Target, a Pseudomonas ferredoxin: MTATTPKRRRGRVAEDEIQSKPEWSQIPEHTRHVMLCTGPRCVQRGALPLWKVLRRELLVANRIETTDGVLLTRSHCQFPCNLGPVLTVYPDRCWYRVANAEDAQRLVREHLIEGQPVPDLLLNGQVS

Starting nanobody: QVQLVESGGALVQPGGSLRLSCAASGFTFSDYITRWYRQAPGKEREWVAGMADDGSITSYEDSVKGRFTISRDDARNTVYLQMNSLKPEDTAVYYCNVEIDRDYWGQGTQVTVSS

Backbone model:
Amino acid sequence: MTATTPKRRRGRVAEDEIQSKPEWSQIPEHTRHVMLCTGPRCVQRGALPLWKVLRRELLVANRIETTDGVLLTRSHCQFPCNLGPVLTVYPDRCWYRVANAEDAQRLVREHLIEGQPVPDLLLNGQVS
Amino acid sequence: QVQLVESGGALVQPGGSLRLSCAASGFTFSDYITRWYRQAPGKEREWVAGMADDGSITSYEDSVKGRFTISRDDARNTVYLQMNSLKPEDTAVYYCNVEIDRDYWGQGTQVTVSS
């Protein structure tokens, strides 16, 4: 009998069964909060590999959880789901479509490092 | 067991050069992002350089750009920091770092730049 998670009872397990690390008790340093949607429709459009690309580019440049850098998190739907994969940047209030690794790399370099929004990827102001 | 061992730190004159090494066991550098940090006396540890897992991207802190070069020898599973044109402000303990499931660090190697 292998050790497994305890039988779940609708949402809660005992606190001592929950993985923890000291760094997860802190809000990391950042200037920008970047949220990649990994909800079902964005995942169907290829969002999961983009997480690795974003994180890799930011880590190499020392921009993950640093004073002038990025807090990078996953989210569920942020709208507009039909135009996903969706990524948002705050406080800039930019919604982006990040369709592939090249788009992710451009977003990191141009906006998240150099401070310049990437207009051709912006979803802000689009109409149906 | 993940281990990192830095070496090559020394006392050098301003304008001199050193090459630091970071030998790894328990993992392969080409699977992970590698970074160099340094910590001067009384200061917080600061990032110096980074290298992508496939070696295709490197990045440097502004004060060391053009003077320091991160590189890697995959056959020896070793990462290097070539430090040229050394200045007194480069005096620090230098650490290599890899993030796998958490951050791993070596013990550090002391670099002292003094006339």

The site was a largely helical patch on the ferredoxin. It centred on Arg55, Arg56, Glu57, Leu59, Val60 and Ala61, with Glu23 and Trp24 also in a helix and Lys21, Asn62, Ile64 and Glu65 in loops. Residues are numbered sequentially along each chain, not by an antibody scheme. All structures and outcomes here were computed, and none was measured. The starting nanobody, which could not be placed reliably on the target, served as the first template, meaning the best design so far.

The first variant, I57S/T58I in CDR2, was predicted to bind more tightly than the start. It settled into a defined pose, with its Ser57 hydrogen bonding to the target's Glu57 and its Ile58 grazing the target's Val60. A small hydroxyl is a natural partner for a carboxylate, though this pair alone could not show which mutation mattered. Both were carried forward.

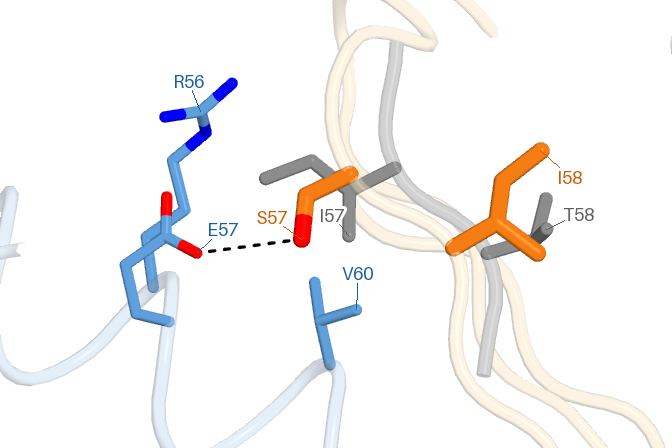
I57S/T58I beside target Arg56, Glu57 and Val60, with old side chains in gray, new ones in orange and target residues in blue. Only one of the repeated predictions is pictured each time, with dashes for its possible hydrogen bonds; the description keeps to bonds found in a majority of the models.

With S30D/T34Y/I58T/R102G, predicted binding was much weaker, and the pose became uncertain again. Among the mutated residues, only Ile58 had made steady contact, lightly, with target Val60. The lost contact seems too small to explain the result, and changes in loop shape may have contributed.

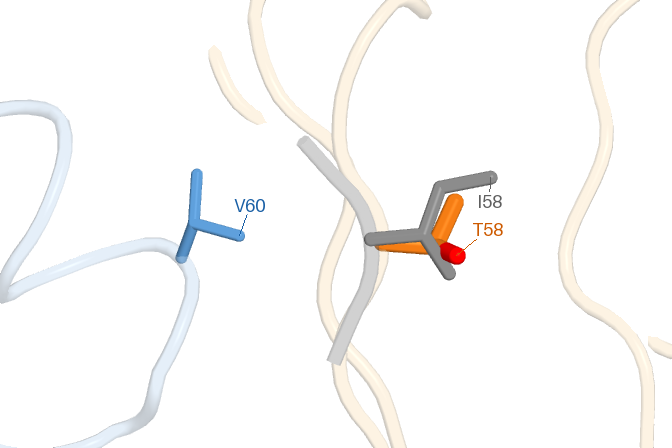
I58T next to the target's Val60.

I33V, in CDR1, was predicted to bind more tightly. Val33 lay against target Arg56, Leu59 and Val60 just as isoleucine had, while the nanobody's Arg35 gained contact with Leu59. Removing one methylene probably let CDR1 sit closer to the helix without giving up its nonpolar surface. This variant became the template.

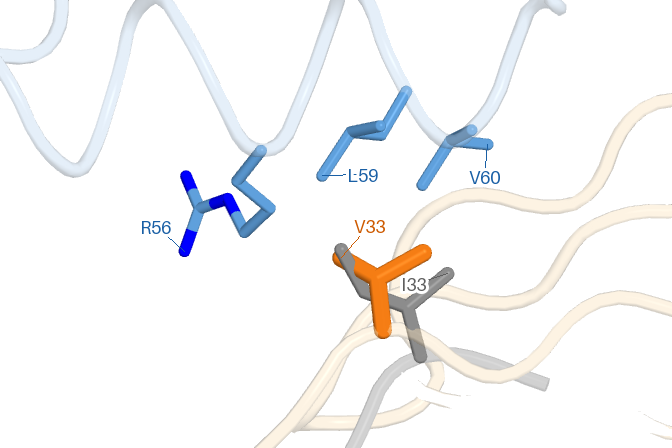
I33V among target Arg56, Leu59 and Val60.

The CDR2 variant G50W/A52Q/D54N/S59N was predicted to bind far more weakly and had no dependable pose. In the template, Gly50 and Ser59 had been next to target Val60, and Ala52 and Asp54 next to target Arg56. Larger side chains may have crowded the helix, and D54N removed a negative charge near the arginine, but these effects could not be separated.

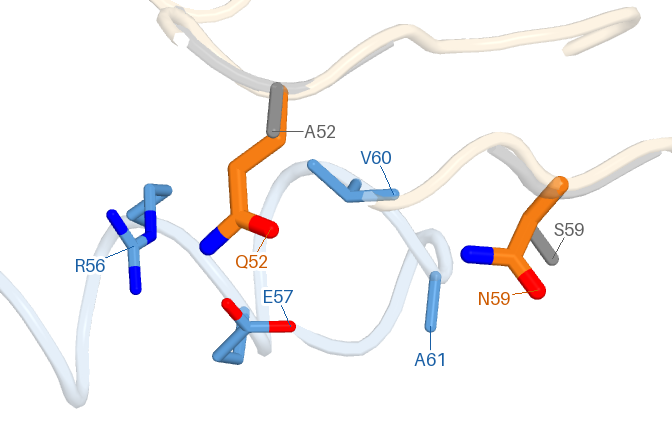
A52Q and S59N laid onto the template's pose, with target Arg56, Glu57, Val60 and Ala61.

R35M/D53Y/D54N/S59N was also expected to bind much more weakly. No clear binding mode remained. The mutations removed Asp53's salt bridge to target Arg56, neutralized the neighbouring Asp54, and replaced residues resting on target Leu59 and Val60. Stripping both acids from beside an arginine was one plausible cause.

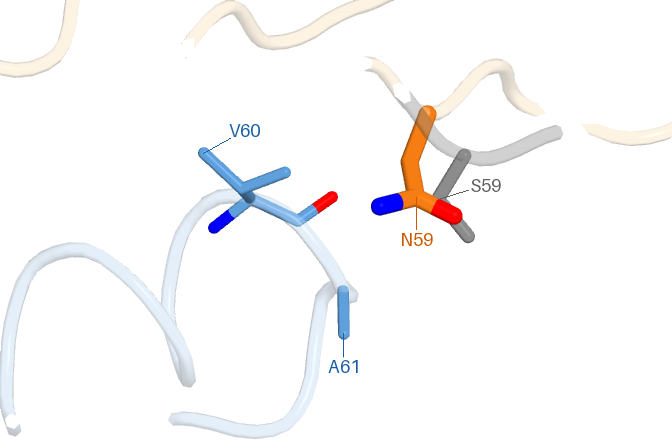
S59N near the target's Val60 and Ala61.

For R35Q/G50K/S57G/I58A, the prediction was much weaker binding, with no settled orientation. Glycine could not reproduce Ser57's side-chain hydrogen bond to target Glu57, and Arg35 was no longer there to cover target Leu59. Lys50 also put a long, charged side chain where glycine had skimmed the target's nonpolar Val60. Any of these could have hurt.

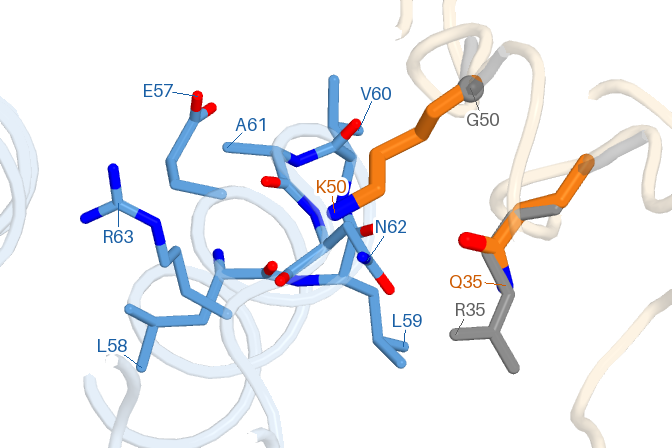
R35Q and G50K placed on the template's pose, along the target stretch from Glu57 to Arg63.

V33W/R35V/G50M/E99V was predicted to bind far more weakly and could not be docked with confidence. It altered the residues gathered around target Leu59 and Val60, and removed the salt bridge from CDR3's Glu99 to target Arg55. Since valine had outperformed isoleucine at position 33, tryptophan was probably too large there, although it was not tested alone.

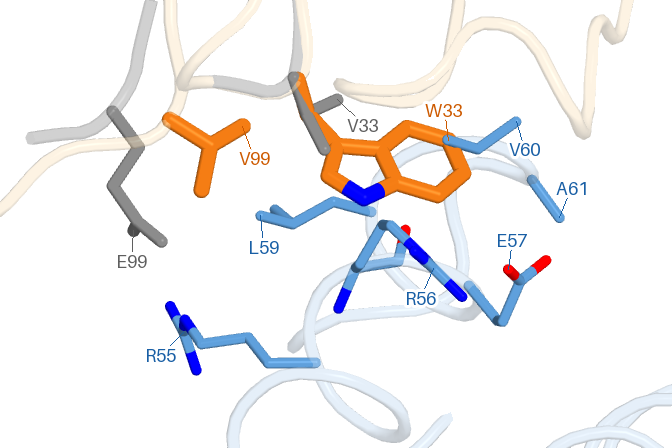
V33W and E99V overlaid on the template's pose, with target Arg55 through Glu57 and Leu59 through Ala61.

S57T left predicted binding about the same. Threonine kept the hydrogen bond to target Glu57 and added packing against target Val60. That extra contact brought no evident benefit, so the template retained serine.

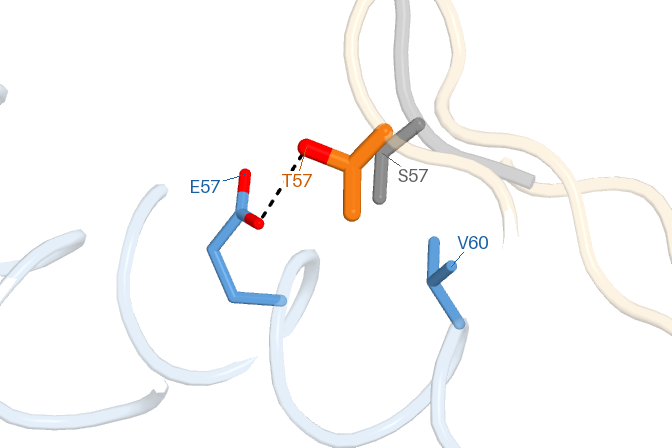
S57T with the target's Glu57 and Val60.

E99L was likewise predicted to bind about as tightly as the template. Leucine gave up the salt bridge to target Arg55 but stayed against target Leu59. Either the ion pair was worth little, as is common on exposed surfaces, or nonpolar packing made up for it. Glu99 stayed in the template.

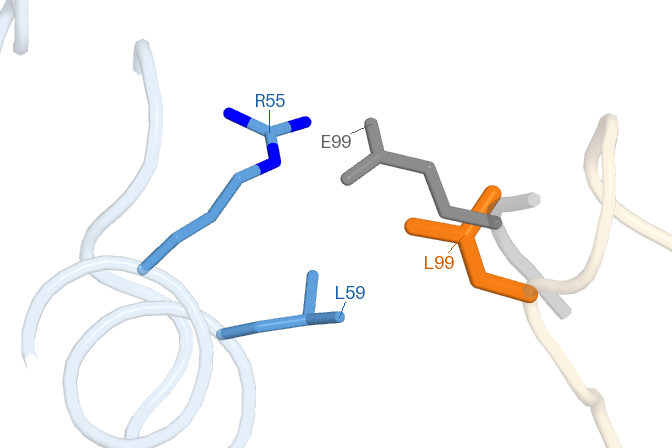
E99L beside target Arg55 and Leu59.

S57I, which restored the starting residue, was predicted to bind more weakly. Isoleucine leaned on target Val60 but could not hydrogen bond to target Glu57. Threonine had done both at no cost, so the hydroxyl appeared to be what mattered here. That also suggested I57S had contributed to the first variant's gain.

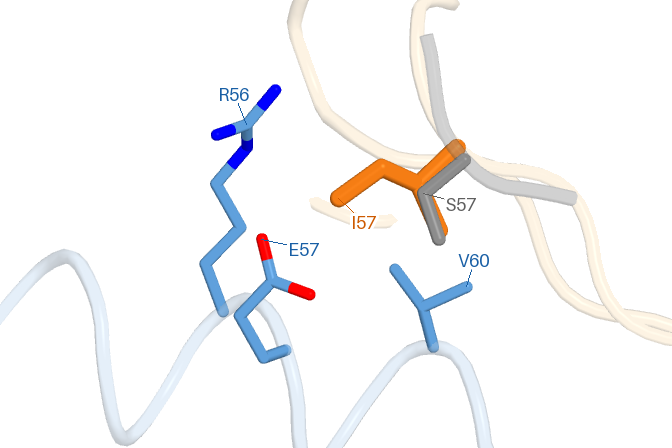
S57I near target Arg56, Glu57 and Val60.

Combining S57V/E99Y gave a variant predicted to bind more weakly. Val57, like isoleucine, traded the hydrogen bond to target Glu57 for contact with Val60. Tyr99 replaced the salt bridge to target Arg55 with a hydrogen bond and packed against Arg55 and Leu59, while the nanobody's Ser56 gained a hydrogen bond to target Arg56. The missing hydroxyl at position 57 was the likelier liability, leaving tyrosine's own effect unresolved.

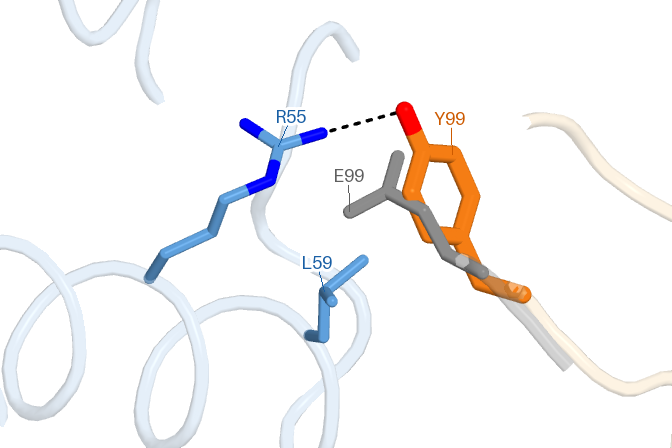
E99Y with the target's Arg55 and Leu59.

Much weaker binding was predicted for V33Y/M51L/S57K/I58W, whose placement on the target was unreliable. Tyrosine added bulk where Val33 had fitted against the helix, and lysine removed the hydroxyl facing target Glu57, even though it offered a complementary charge. Met51 and Ile58 had only brushed target Val60, so their contacts explained little.

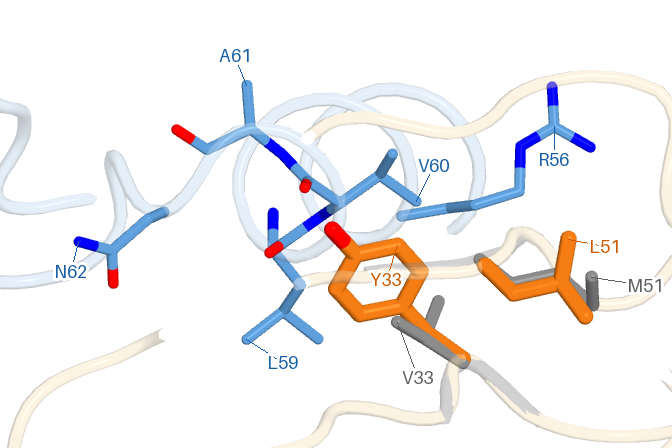
V33Y and M51L laid onto the template's pose, with target Arg56 and Leu59 through Asn62.

R35K/D53T/S57R/E99L was predicted to bind far more weakly, again without a trustworthy pose. E99L had been harmless alone, which pointed toward the other mutations. These removed Asp53's salt bridge to target Arg56, changed the residue lying on target Leu59, and replaced Ser57 with an arginine that Arg56 might repel.

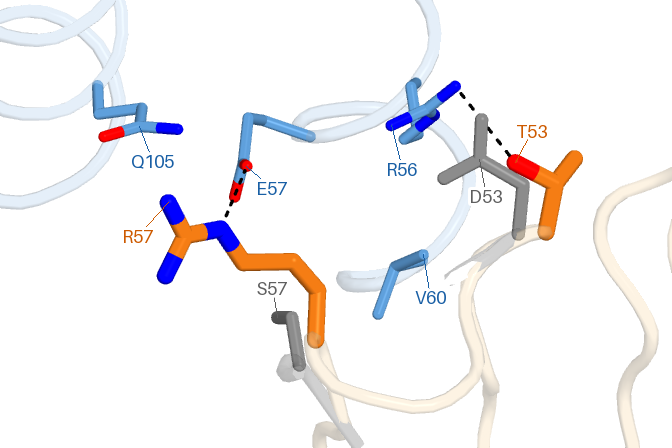
S57R and D53T with target Arg56, Glu57, Val60 and Gln105.

T28P/A52G/E99Y/D103N was predicted to bind much more tightly. Tyr99 stayed on target Leu59, but in place of the old salt bridge to Arg55 it packed against and hydrogen bonded to target Glu65. Gly52 only skimmed target Arg56 and Val60, whereas alanine had pressed on Arg56. Elsewhere, the nanobody's Arg35 gained a hydrogen bond to the backbone of target Leu59, its Tyr37 gained one to target Asn62, and its Asp54 packed on target Arg56.

Positions 28 and 103 made no steady target contact before or after. Losing the methyl group at position 52 may have let the nanobody shift, bringing Tyr99 within reach of the target's loop, but no mutation could be credited individually. All four entered the template.

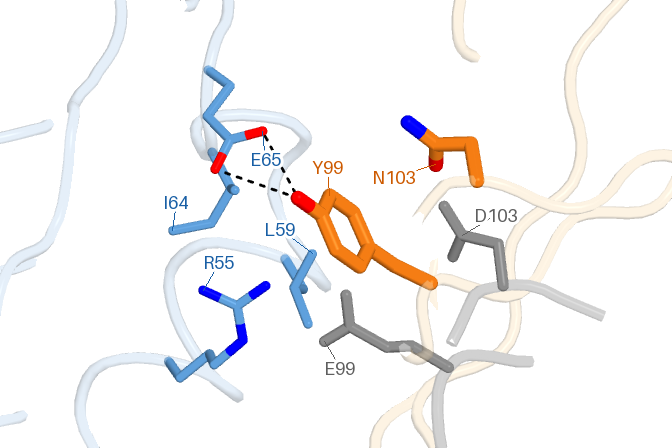
E99Y and D103N with target Arg55, Leu59, Ile64 and Glu65.

I58Y made essentially no difference to predicted binding. Tyrosine, like isoleucine, made only glancing contact with target Val60, suggesting a position at the rim with room to spare. The template kept Ile58.

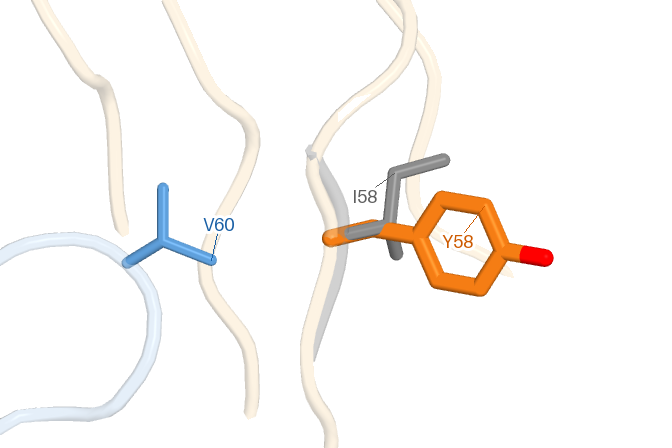
I58Y next to the target's Val60.

R35K/I58V was predicted to bind much more weakly. Lys35 hydrogen bonded to target Asn62, giving up arginine's packing and backbone hydrogen bond at target Leu59, and Tyr99 lost its packing on target Glu65. Val58 grazed target Val60 as before, so R35K was the likelier cause. Lysine preserved the charge but apparently could not stand in for arginine's longer reach and flat guanidinium group.

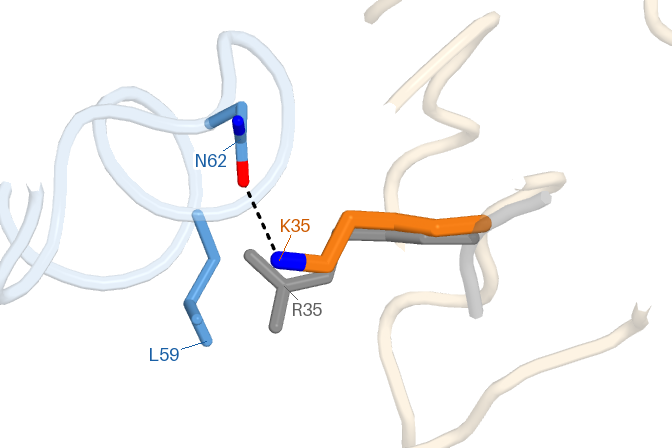
R35K with target Leu59 and Asn62.

The best design overall was the T28P/A52G/E99Y/D103N variant, which also carried I33V and I57S/T58I. It had a confidently modelled interface and was predicted to bind much more tightly than the start.

Final nanobody: QVQLVESGGALVQPGGSLRLSCAASGFPFSDYVTRWYRQAPGKEREWVAGMGDDGSSISYEDSVKGRFTISRDDARNTVYLQMNSLKPEDTAVYYCNVYIDRNYWGQGTQVTVSS

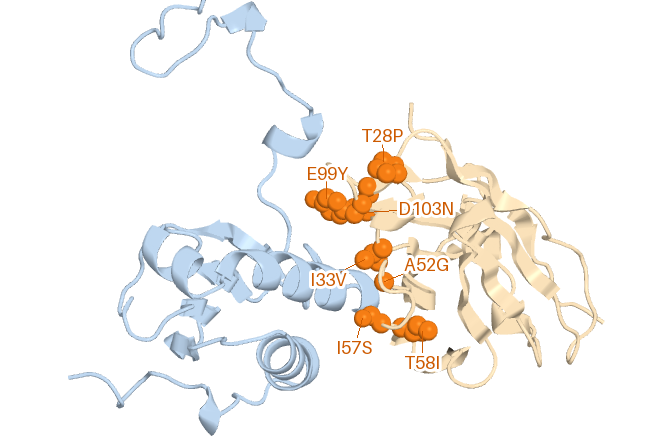
The whole final complex, with the target in pale blue, the nanobody in pale orange and side chains that differ from the start as orange spheres.

For this target, the predictions favored a close fit around its Leu59 and Val60, ringed by polar contacts. The best support was for a compact nonpolar residue at nanobody position 33, serine or threonine at 57 to meet target Glu57, and, less directly, arginine at 35 to engage target Leu59. Tyr99 bridged target Leu59 and Glu65, though it helped, if at all, only as part of a combination that included Gly52.

The remaining contacts were not tested in isolation. The nanobody's Asp54 formed a salt bridge with target Arg56, despite lying near the like-charged Glu57, and its Ser59 rested on target Val60 and Ala61. Framework Tyr37 and Trp47 covered target Asn62, with Trp47 also reaching Ala61. In CDR3, Asp101 paired with target Lys21, and Arg102 with target Glu23, although that arginine also sat close to Lys21.

The predictions argued against purely nonpolar side chains at nanobody position 57 and against replacing Arg35, even with lysine. Bulk at 33, 50 or 52 and loss of the CDR2 aspartates also looked unfavorable, but only on the evidence of combined mutations. Position 58 had room for variation, accepting tyrosine as readily as isoleucine.